# A helical minibinder against a Butyricicoccus GDSL esterase

The binder covers a surface of loops and short helical stretches, where aromatic side chains lie among acidic ones. That surface belongs to a GDSL-type esterase/lipase family protein from Butyricicoccus. The binder has 84 residues and faces its target mainly with helix 3, flanked by helix 1 and by the loop leading into helix 4.

Target sequence: MKEKKTVFLGDSITRGYGVSSGEGWVELLHRGKNINHGIDGDTTAGMLRRFSAHVVREQPERVVIMGGVNDLSEGERLGAVIDRLQTMYDRAAMRGIAVVPAICVMPDYDMLLENDWAPYYPGIRTLPQNLEQLADWIRGYAKENGWLCLDFAREFPKYTADGYQRYFSDGIHPNERGHAIMARIARPLLYPQAN

Starting binder: MSQFQKLLEKFQEIKANLDPEEVLKKLKEYLKKNSGKIKKEKSSELGKDPKYQQHEFAATSKIRRFIIKQGFPDEDLEEVLSYI

Predicted complex (target, then binder):
Amino acid sequence: MKEKKTVFLGDSITRGYGVSSGEGWVELLHRGKNINHGIDGDTTAGMLRRFSAHVVREQPERVVIMGGVNDLSEGERLGAVIDRLQTMYDRAAMRGIAVVPAICVMPDYDMLLENDWAPYYPGIRTLPQNLEQLADWIRGYAKENGWLCLDFAREFPKYTADGYQRYFSDGIHPNERGHAIMARIARPLLYPQAN
Amino acid sequence: MSQFQKLLEKFQEIKANLDPEEVLKKLKEYLKKNSGKIKKEKSSELGKDPKYQQHEFAATSKIRRFIIKQGFPDEDLEEVLSYI
Repeated sequence: MKEKKTVFLGDSITRGYGVSSGEGWVELLHRGKNINHGIDGDTTAGMLRRFSAHVVREQPERVVIMGGVNDLSEGERLGAVIDRLQTMYDRAAMRGIAVVPAICVMPDYDMLLENDWAPYYPGIRTLPQNLEQLADWIRGYAKENGWLCLDFAREFPKYTADGYQRYFSDGIHPNERGHAIMARIARPLLYPQAN
Repeated sequence: MSQFQKLLEKFQEIKANLDPEEVLKKLKEYLKKNSGKIKKEKSSELGKDPKYQQHEFAATSKIRRFIIKQGFPDEDLEEVLSYI
């Protein structure tokens, strides 16, 4: 069975910010041609700006797109985030690239709000509602198009019965334990059972 | 106060008082002047502190997001990041 060349387009969570080299969830997949194009702090605007260079030029068979948390943290309107994500999904699909929308892990909001840098983010207090609405839209759009949906928001809590905060460094970035769970979720979806 | 905390404060001050083109110009001037201090501090034992790294992330990310949101070319982003 031939593994698909896959680009992972996203932000700091896709890049693996805050964990040791090789311990990010994308790297933990340990599969063939996975290309990590996560950029720390990136927005859907930044992802769209580099879409041609980091997705189209790579000529992947599949793209996993995860973004919007940083936009919404900065106070961008949800509709604008949706429009940019939809544009990227549709561009990939038009080029015959299999699209896998991903829905980010929900932050631990108590932990997030305790950071001394949190006041610099005007959208941080509306983030719970905006991320829930974004997740609902992504699920619906993926369903309408018959695409796989990598739904960390729904799946991640199933692994955190011993305490949600244990899986985050600052409430928005998963730590190494959190990245291991993300890899555990993503692997069977992206690489369904060979046995 | 770390260099990245100072950068965050300076950047917020500049943004509050100037239009985007002037913000970018002042940001470049500040970073060029302070680049040596920033890089030296980042490479020191302080740069290993998780709290320091969080301030580095916050400052760098906000600057990147500003440059992208205002539509400045990639050359400006590359120059700004080169000082950090």

Every structure and every binding effect described here is computed, not measured. Each trial mutates the reference, meaning the best design so far, and is compared with it. Mutations carry forward only when their variant becomes the reference.

## Helix 3 and the target's aromatic residues

Trial 1, L8Y/Q54I, is predicted to diminish binding greatly. In the starting binder, Leu8 on helix 1 rests against target Tyr120, while Gln54 on helix 3 only grazes target Tyr17, Asn115, Trp117 and Asp170. The variant cannot be placed reliably on the target, so there are no new contacts to read.

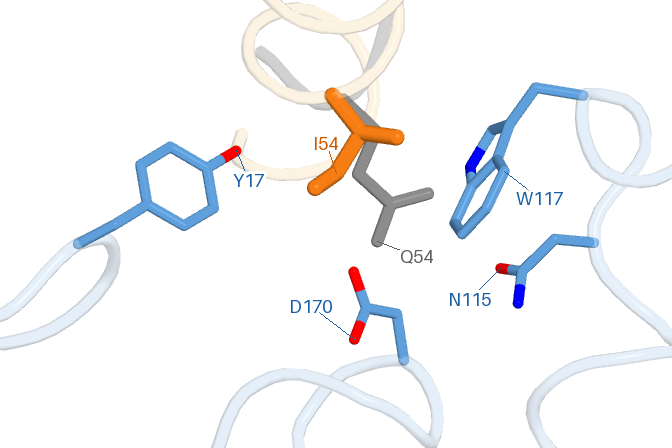
Q54I laid onto the earlier design's pose, with the old side chain gray, the new one orange, and target Tyr17, Asn115, Trp117 and Asp170 blue. In every panel, a dashed line is a polar contact in that particular model; the text goes by what most predictions agree on, which may be fewer bonds.

Trial 2 makes Q54I alone, and the predicted effect is strongly negative. This mutation is enough to leave the pose uncertain, light as the glutamine's contacts are. A branched, nonpolar side chain may fit poorly beside the target's polar Asn115 and Asp170.

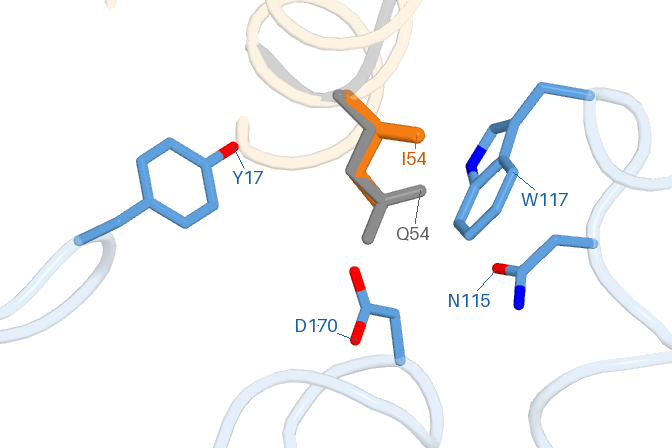
Q54I laid onto the earlier pose, among target Tyr17, Asn115, Trp117 and Asp170.

Trial 3, F57W, is far inferior by the score. Phe57 of helix 3 sits against target Ser12, Tyr17, Asp40 and His173, and with tryptophan no dependable pose emerges. The double ring is perhaps too large for this site.

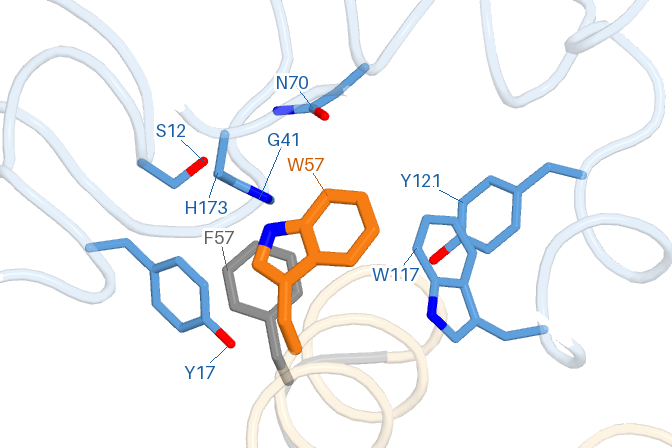
F57W with target Ser12, Tyr17, Trp117, Tyr121 and His173.

Trial 4, F57H/R65G, is predicted to boost binding greatly and becomes the reference. Binder His57 keeps the phenylalanine's contacts with target Tyr17, Asp40 and His173, loses the one with Ser12, and adds a hydrogen bond to His173. A compact ring with polar nitrogens plausibly suits these partly polar neighbours.

Further along helix 3, Gly65 makes no lasting contact. It gives up the arginine's salt bridge to target Glu74, its packing against Thr43 and Glu74, and its hydrogen bonds to Tyr121 and the Gly41 backbone. Because the mutations arrive together, neither can be credited alone.

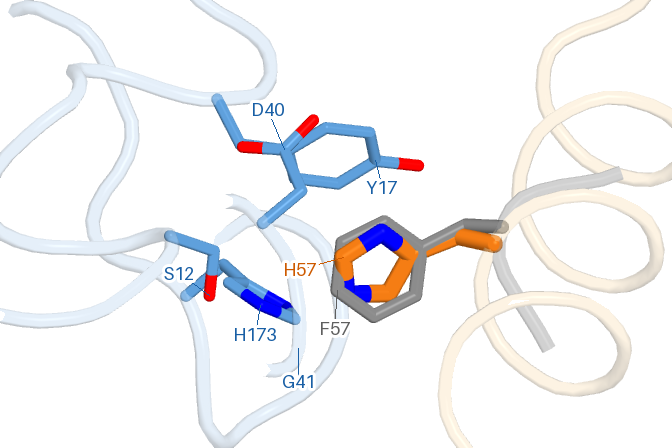
F57H with target Ser12, Tyr17, Asp40, Gly41 and His173.

## Target Tyr120 and the nearby glutamates

For trial 5, Q12M/K69A, the predicted effect is strongly negative. On helix 1, Met12 lies against target Tyr120 as the glutamine does. On helix 3, Ala69 loses the lysine's packing and salt bridge with target Glu76, although binder Arg64 gains a hydrogen bond to the backbone of target Asp40. Losing Glu76 is the likelier cause, but the trial does not isolate it.

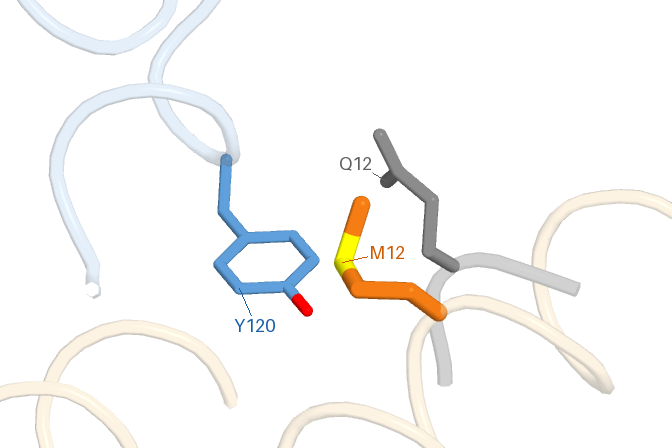
Q12M beside target Tyr120.

Trial 6 introduces E9I/K62F and is much inferior by the score. Glu9 of helix 1 leans on target Tyr120, which Ile9 hardly reaches. Phe62 of helix 3 still meets target Tyr120 and Tyr121, but lacks the lysine's packing and salt bridge with Glu74 and its hydrogen bond to the Tyr120 backbone. Either mutation could account for the drop.

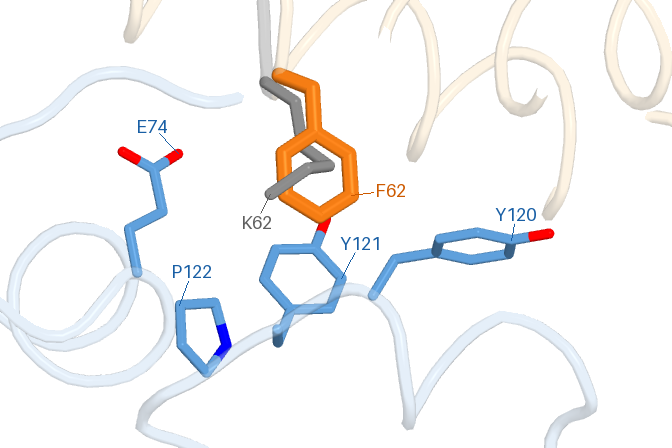
K62F with target Glu74, Tyr120, Tyr121 and Pro122.

## The central face of helix 3

Trial 7, E9R/H57Y/K62N, is predicted to diminish binding sharply. It replaces binder residues that touch target Tyr120, His173 and Glu74, and no trustworthy pose results. Tyrosine may be too bulky at position 57, though the other two mutations could matter as much.

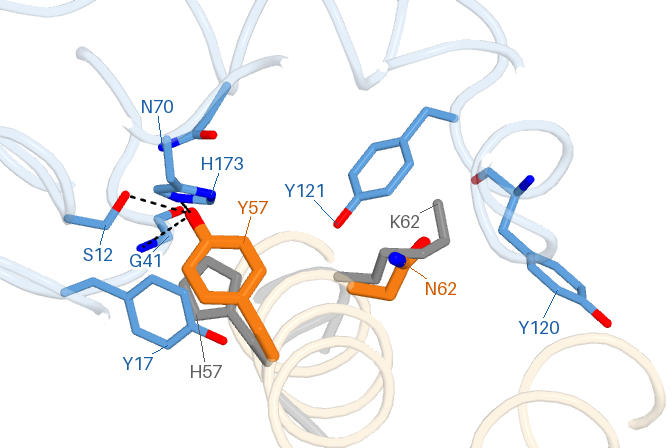
H57Y/K62N with target Ser12, Tyr17, Tyr120, Tyr121 and His173.

In trial 8, A58G/R64K has a large negative predicted effect. In the reference, binder Ala58 nestles against target Trp117 and hydrogen-bonds through its backbone to Tyr121, while binder Arg64 touches target Ile39. The variant's placement is uncertain. Glycine removes a packing methyl group and tends to loosen helices, which is a possible explanation, but R64K may contribute.

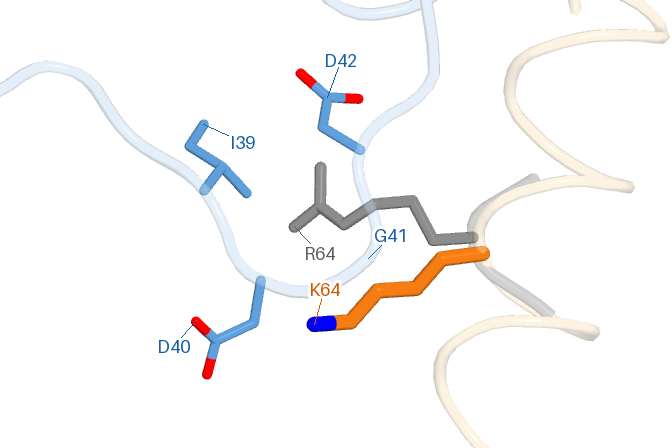
R64K laid onto the earlier pose, near target Ile39, Asp40, Gly41 and Asp42.

Trial 9, Q54Y/H57S/K62W, is far inferior by the score and has no reliable pose. It puts large rings at binder positions 54 and 62 and removes the ring that hydrogen-bonds to target His173. Both crowding and lost packing are plausible causes.

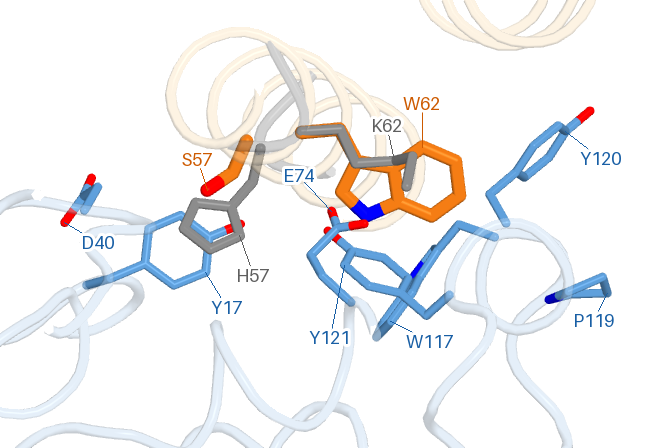
K62W/H57S laid onto the earlier pose, with target Tyr17, Asp40, Glu74, Trp117, Tyr120 and Tyr121.

## The rim of the interface

Trial 10, Q12S, leaves predicted binding about unchanged, and the reference stays. The binder's new serine touches target Tyr120 as the glutamine does, and binder Gln54 gains a hydrogen bond to target Trp117. This contact with Tyr120 apparently does not require a long side chain.

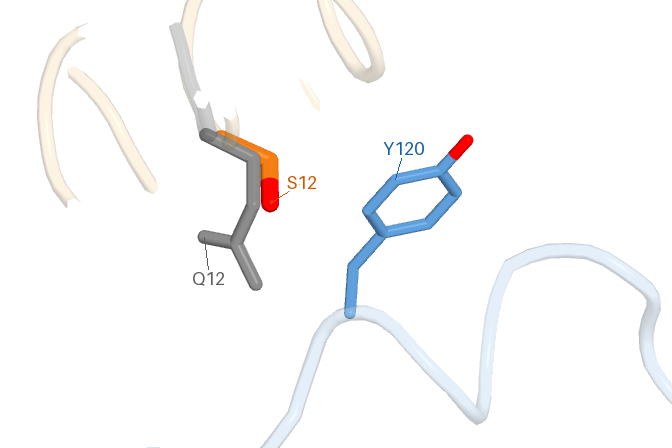
Q12S beside target Tyr120.

With Q54F, trial 11 is predicted to diminish binding severely. Binder Gln54 brushes target Tyr17, Asn115, Trp117, Ser169 and Asp170, whereas the phenylalanine variant cannot be positioned with confidence. Taken with the isoleucine and tyrosine variants, this suggests a site suited to a slender, flexible polar side chain. A lightly contacting residue is not necessarily free to change.

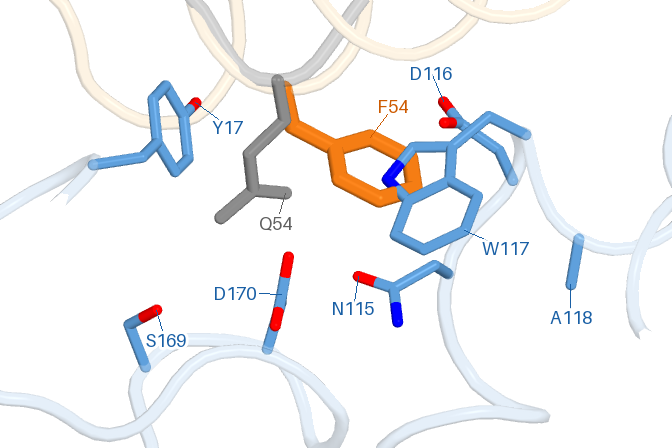
Q54F laid onto the earlier pose, among target Tyr17, Asn115, Trp117, Ser169 and Asp170.

The predicted effect of trial 12, K69N, is strongly negative. Binder Asn69 hydrogen-bonds to target Glu76, replacing the lysine's salt bridge and packing. Asparagine is both shorter and uncharged, so the loss could reflect reach, charge or both.

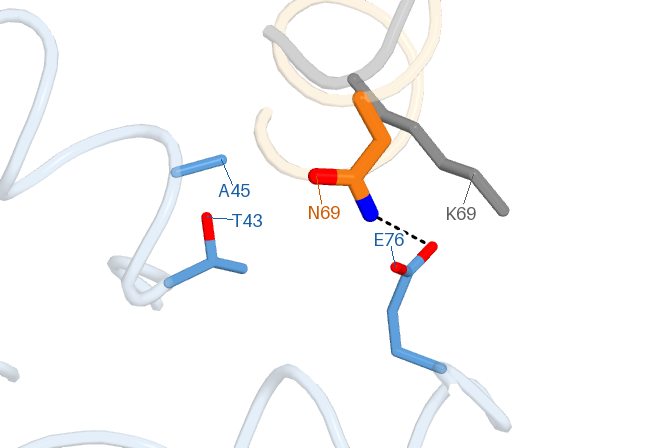
K69N with target Thr43, Ala45 and Glu76.

Trial 13, E9D/K69M/P73V, is superior by the score and becomes the reference. Binder Asp9 hydrogen-bonds to target Tyr120, where the glutamate only rests against it. Binder Met69 keeps the packing on target Glu76 without a salt bridge, hinting that length matters more than charge here. In the binder's loop, Val73 skims target Arg49 just as proline does. Elsewhere, binder Gln54 gains a hydrogen bond to target Trp117, and binder Ser61 meets target Gly41. This trial alone cannot divide the gain among the mutations.

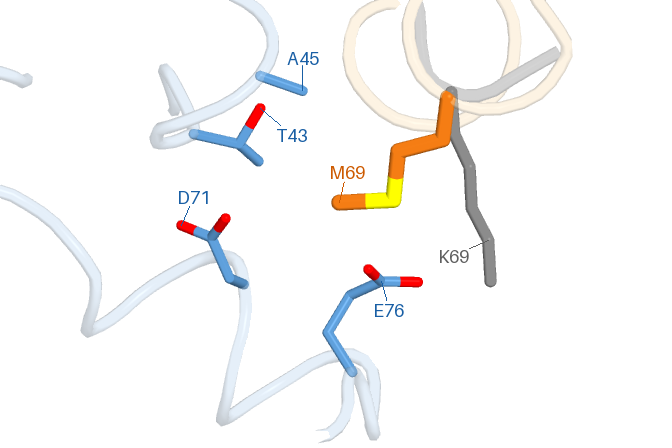
K69M with target Thr43, Ala45, Asp71 and Glu76.

## From target His173 to target Arg49

Trial 14, D9K/H57F/S61G, is predicted to diminish binding greatly. It removes the side chains that hydrogen-bond to target Tyr120 and His173, along with the serine beside target Gly41, and the pose becomes unreliable. The result is consistent with a preference for histidine at binder position 57, without establishing it.

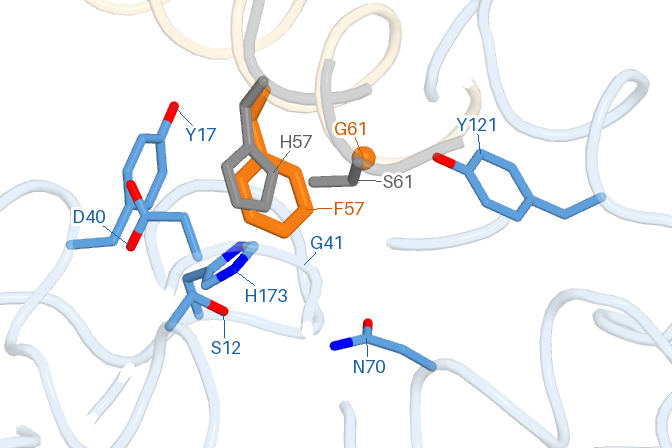
H57F/S61G with target Ser12, Tyr17, Asp40, Gly41 and His173.

Trial 15, the reversion V73P, is much inferior by the score. Both residues make only glancing contact with target Arg49, so local contacts do not explain the result. Farther away, binder Gln54 loses its hydrogen bond to target Trp117, and binder His55 loses its hydrogen bond and packing with target Asp116. Valine is favoured in this background, perhaps because proline constrains the loop and alters how helix 3 sits.

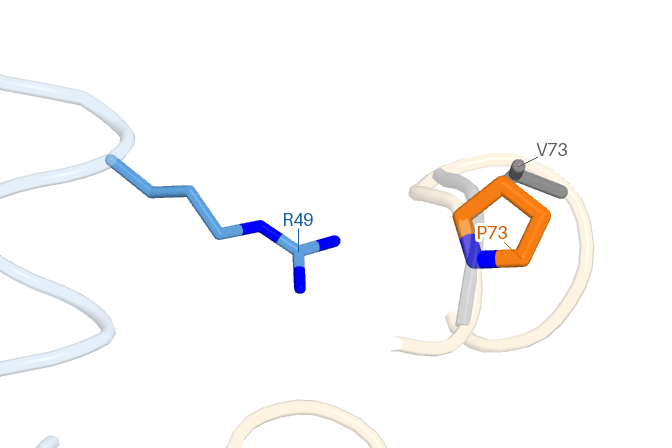
V73P beside target Arg49.

## Between target Glu74 and the paired tyrosines

Trial 16, K62L, has a positive predicted effect and becomes the reference. Binder Leu62 retains the lysine's packing against target Glu74, Tyr120 and Tyr121, without the salt bridge or the hydrogen bond to the Tyr120 backbone. Binder Ser61 and Arg64 also lose touch with target Gly41 and Ile39, respectively. Leucine may gain by favouring the helix and avoiding the cost of stripping water from a charge beside two aromatic rings.

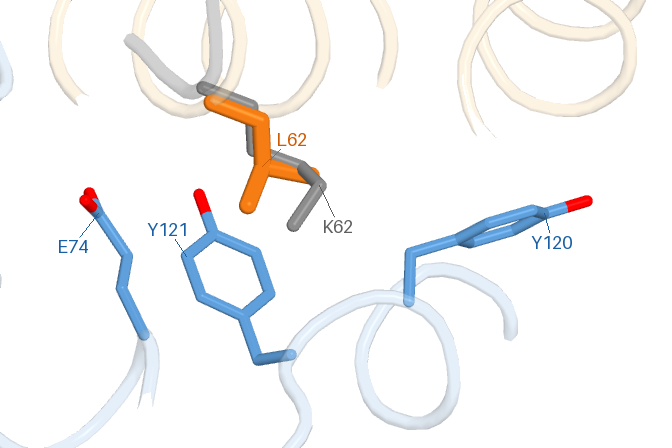
K62L with target Glu74, Tyr120 and Tyr121.

Trial 17, Q5K/L62M, is predicted to diminish binding. On helix 1, Lys5 settles against target Tyr120, whereas the glutamine only grazes Asp116 and Tyr120. Binder Met62 keeps both target tyrosines but loses Glu74, and binder Arg64 regains target Ile39. Leucine's branched shape may fill the site better, although Q5K could also be responsible.

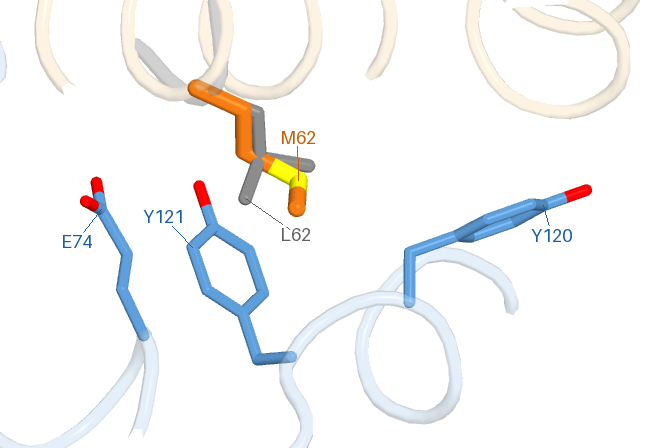
L62M with target Glu74, Tyr120 and Tyr121.

## The whole interface

The best design overall comes from trial 16. It carries E9D/F57H/K62L/R65G/K69M/P73V, is far superior to the start by the score, and has a confidently predicted interface.

Final binder: MSQFQKLLDKFQEIKANLDPEEVLKKLKEYLKKNSGKIKKEKSSELGKDPKYQQHEHAATSLIRGFIIMQGFVDEDLEEVLSYI

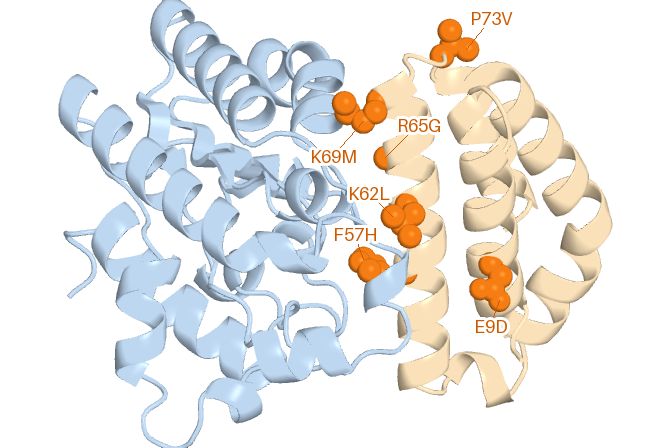
The final complex, with the target pale blue, the binder pale orange, and side chains that differ from the start as orange spheres.

The predictions favour a binder whose helix 3 carries the interface with polar side chains at one end and nonpolar ones further along. At the polar end, binder Gln54, His55 and His57 hydrogen-bond to target Trp117, Asp116 and His173, respectively. A small Ala58 then fits against target Trp117 and Tyr121, and an aliphatic Leu62 meets the target's Glu74 and paired tyrosines. Binder Ile68 covers target Ala45, Gly46 and Arg49, and a long side chain at position 69, methionine or lysine, reaches target Glu76.

On the flanks, binder Leu8, Asp9 and Gln12 gather around target Tyr120, with serine tolerated at position 12. Target Arg49 is held by the backbone of binder Phe72 and a salt bridge from binder Asp74. Single mutations support Gln54, Leu62 and Val73 most directly, while Asp9, His57, Gly65 and Met69 are supported only in combinations.

The predictions argue against bulky nonpolar residues at binder position 54, rings larger than phenylalanine at 57, short side chains at 69 and proline at 73. More tentatively, they also disfavour glycine at 58 and aromatic rings at 62.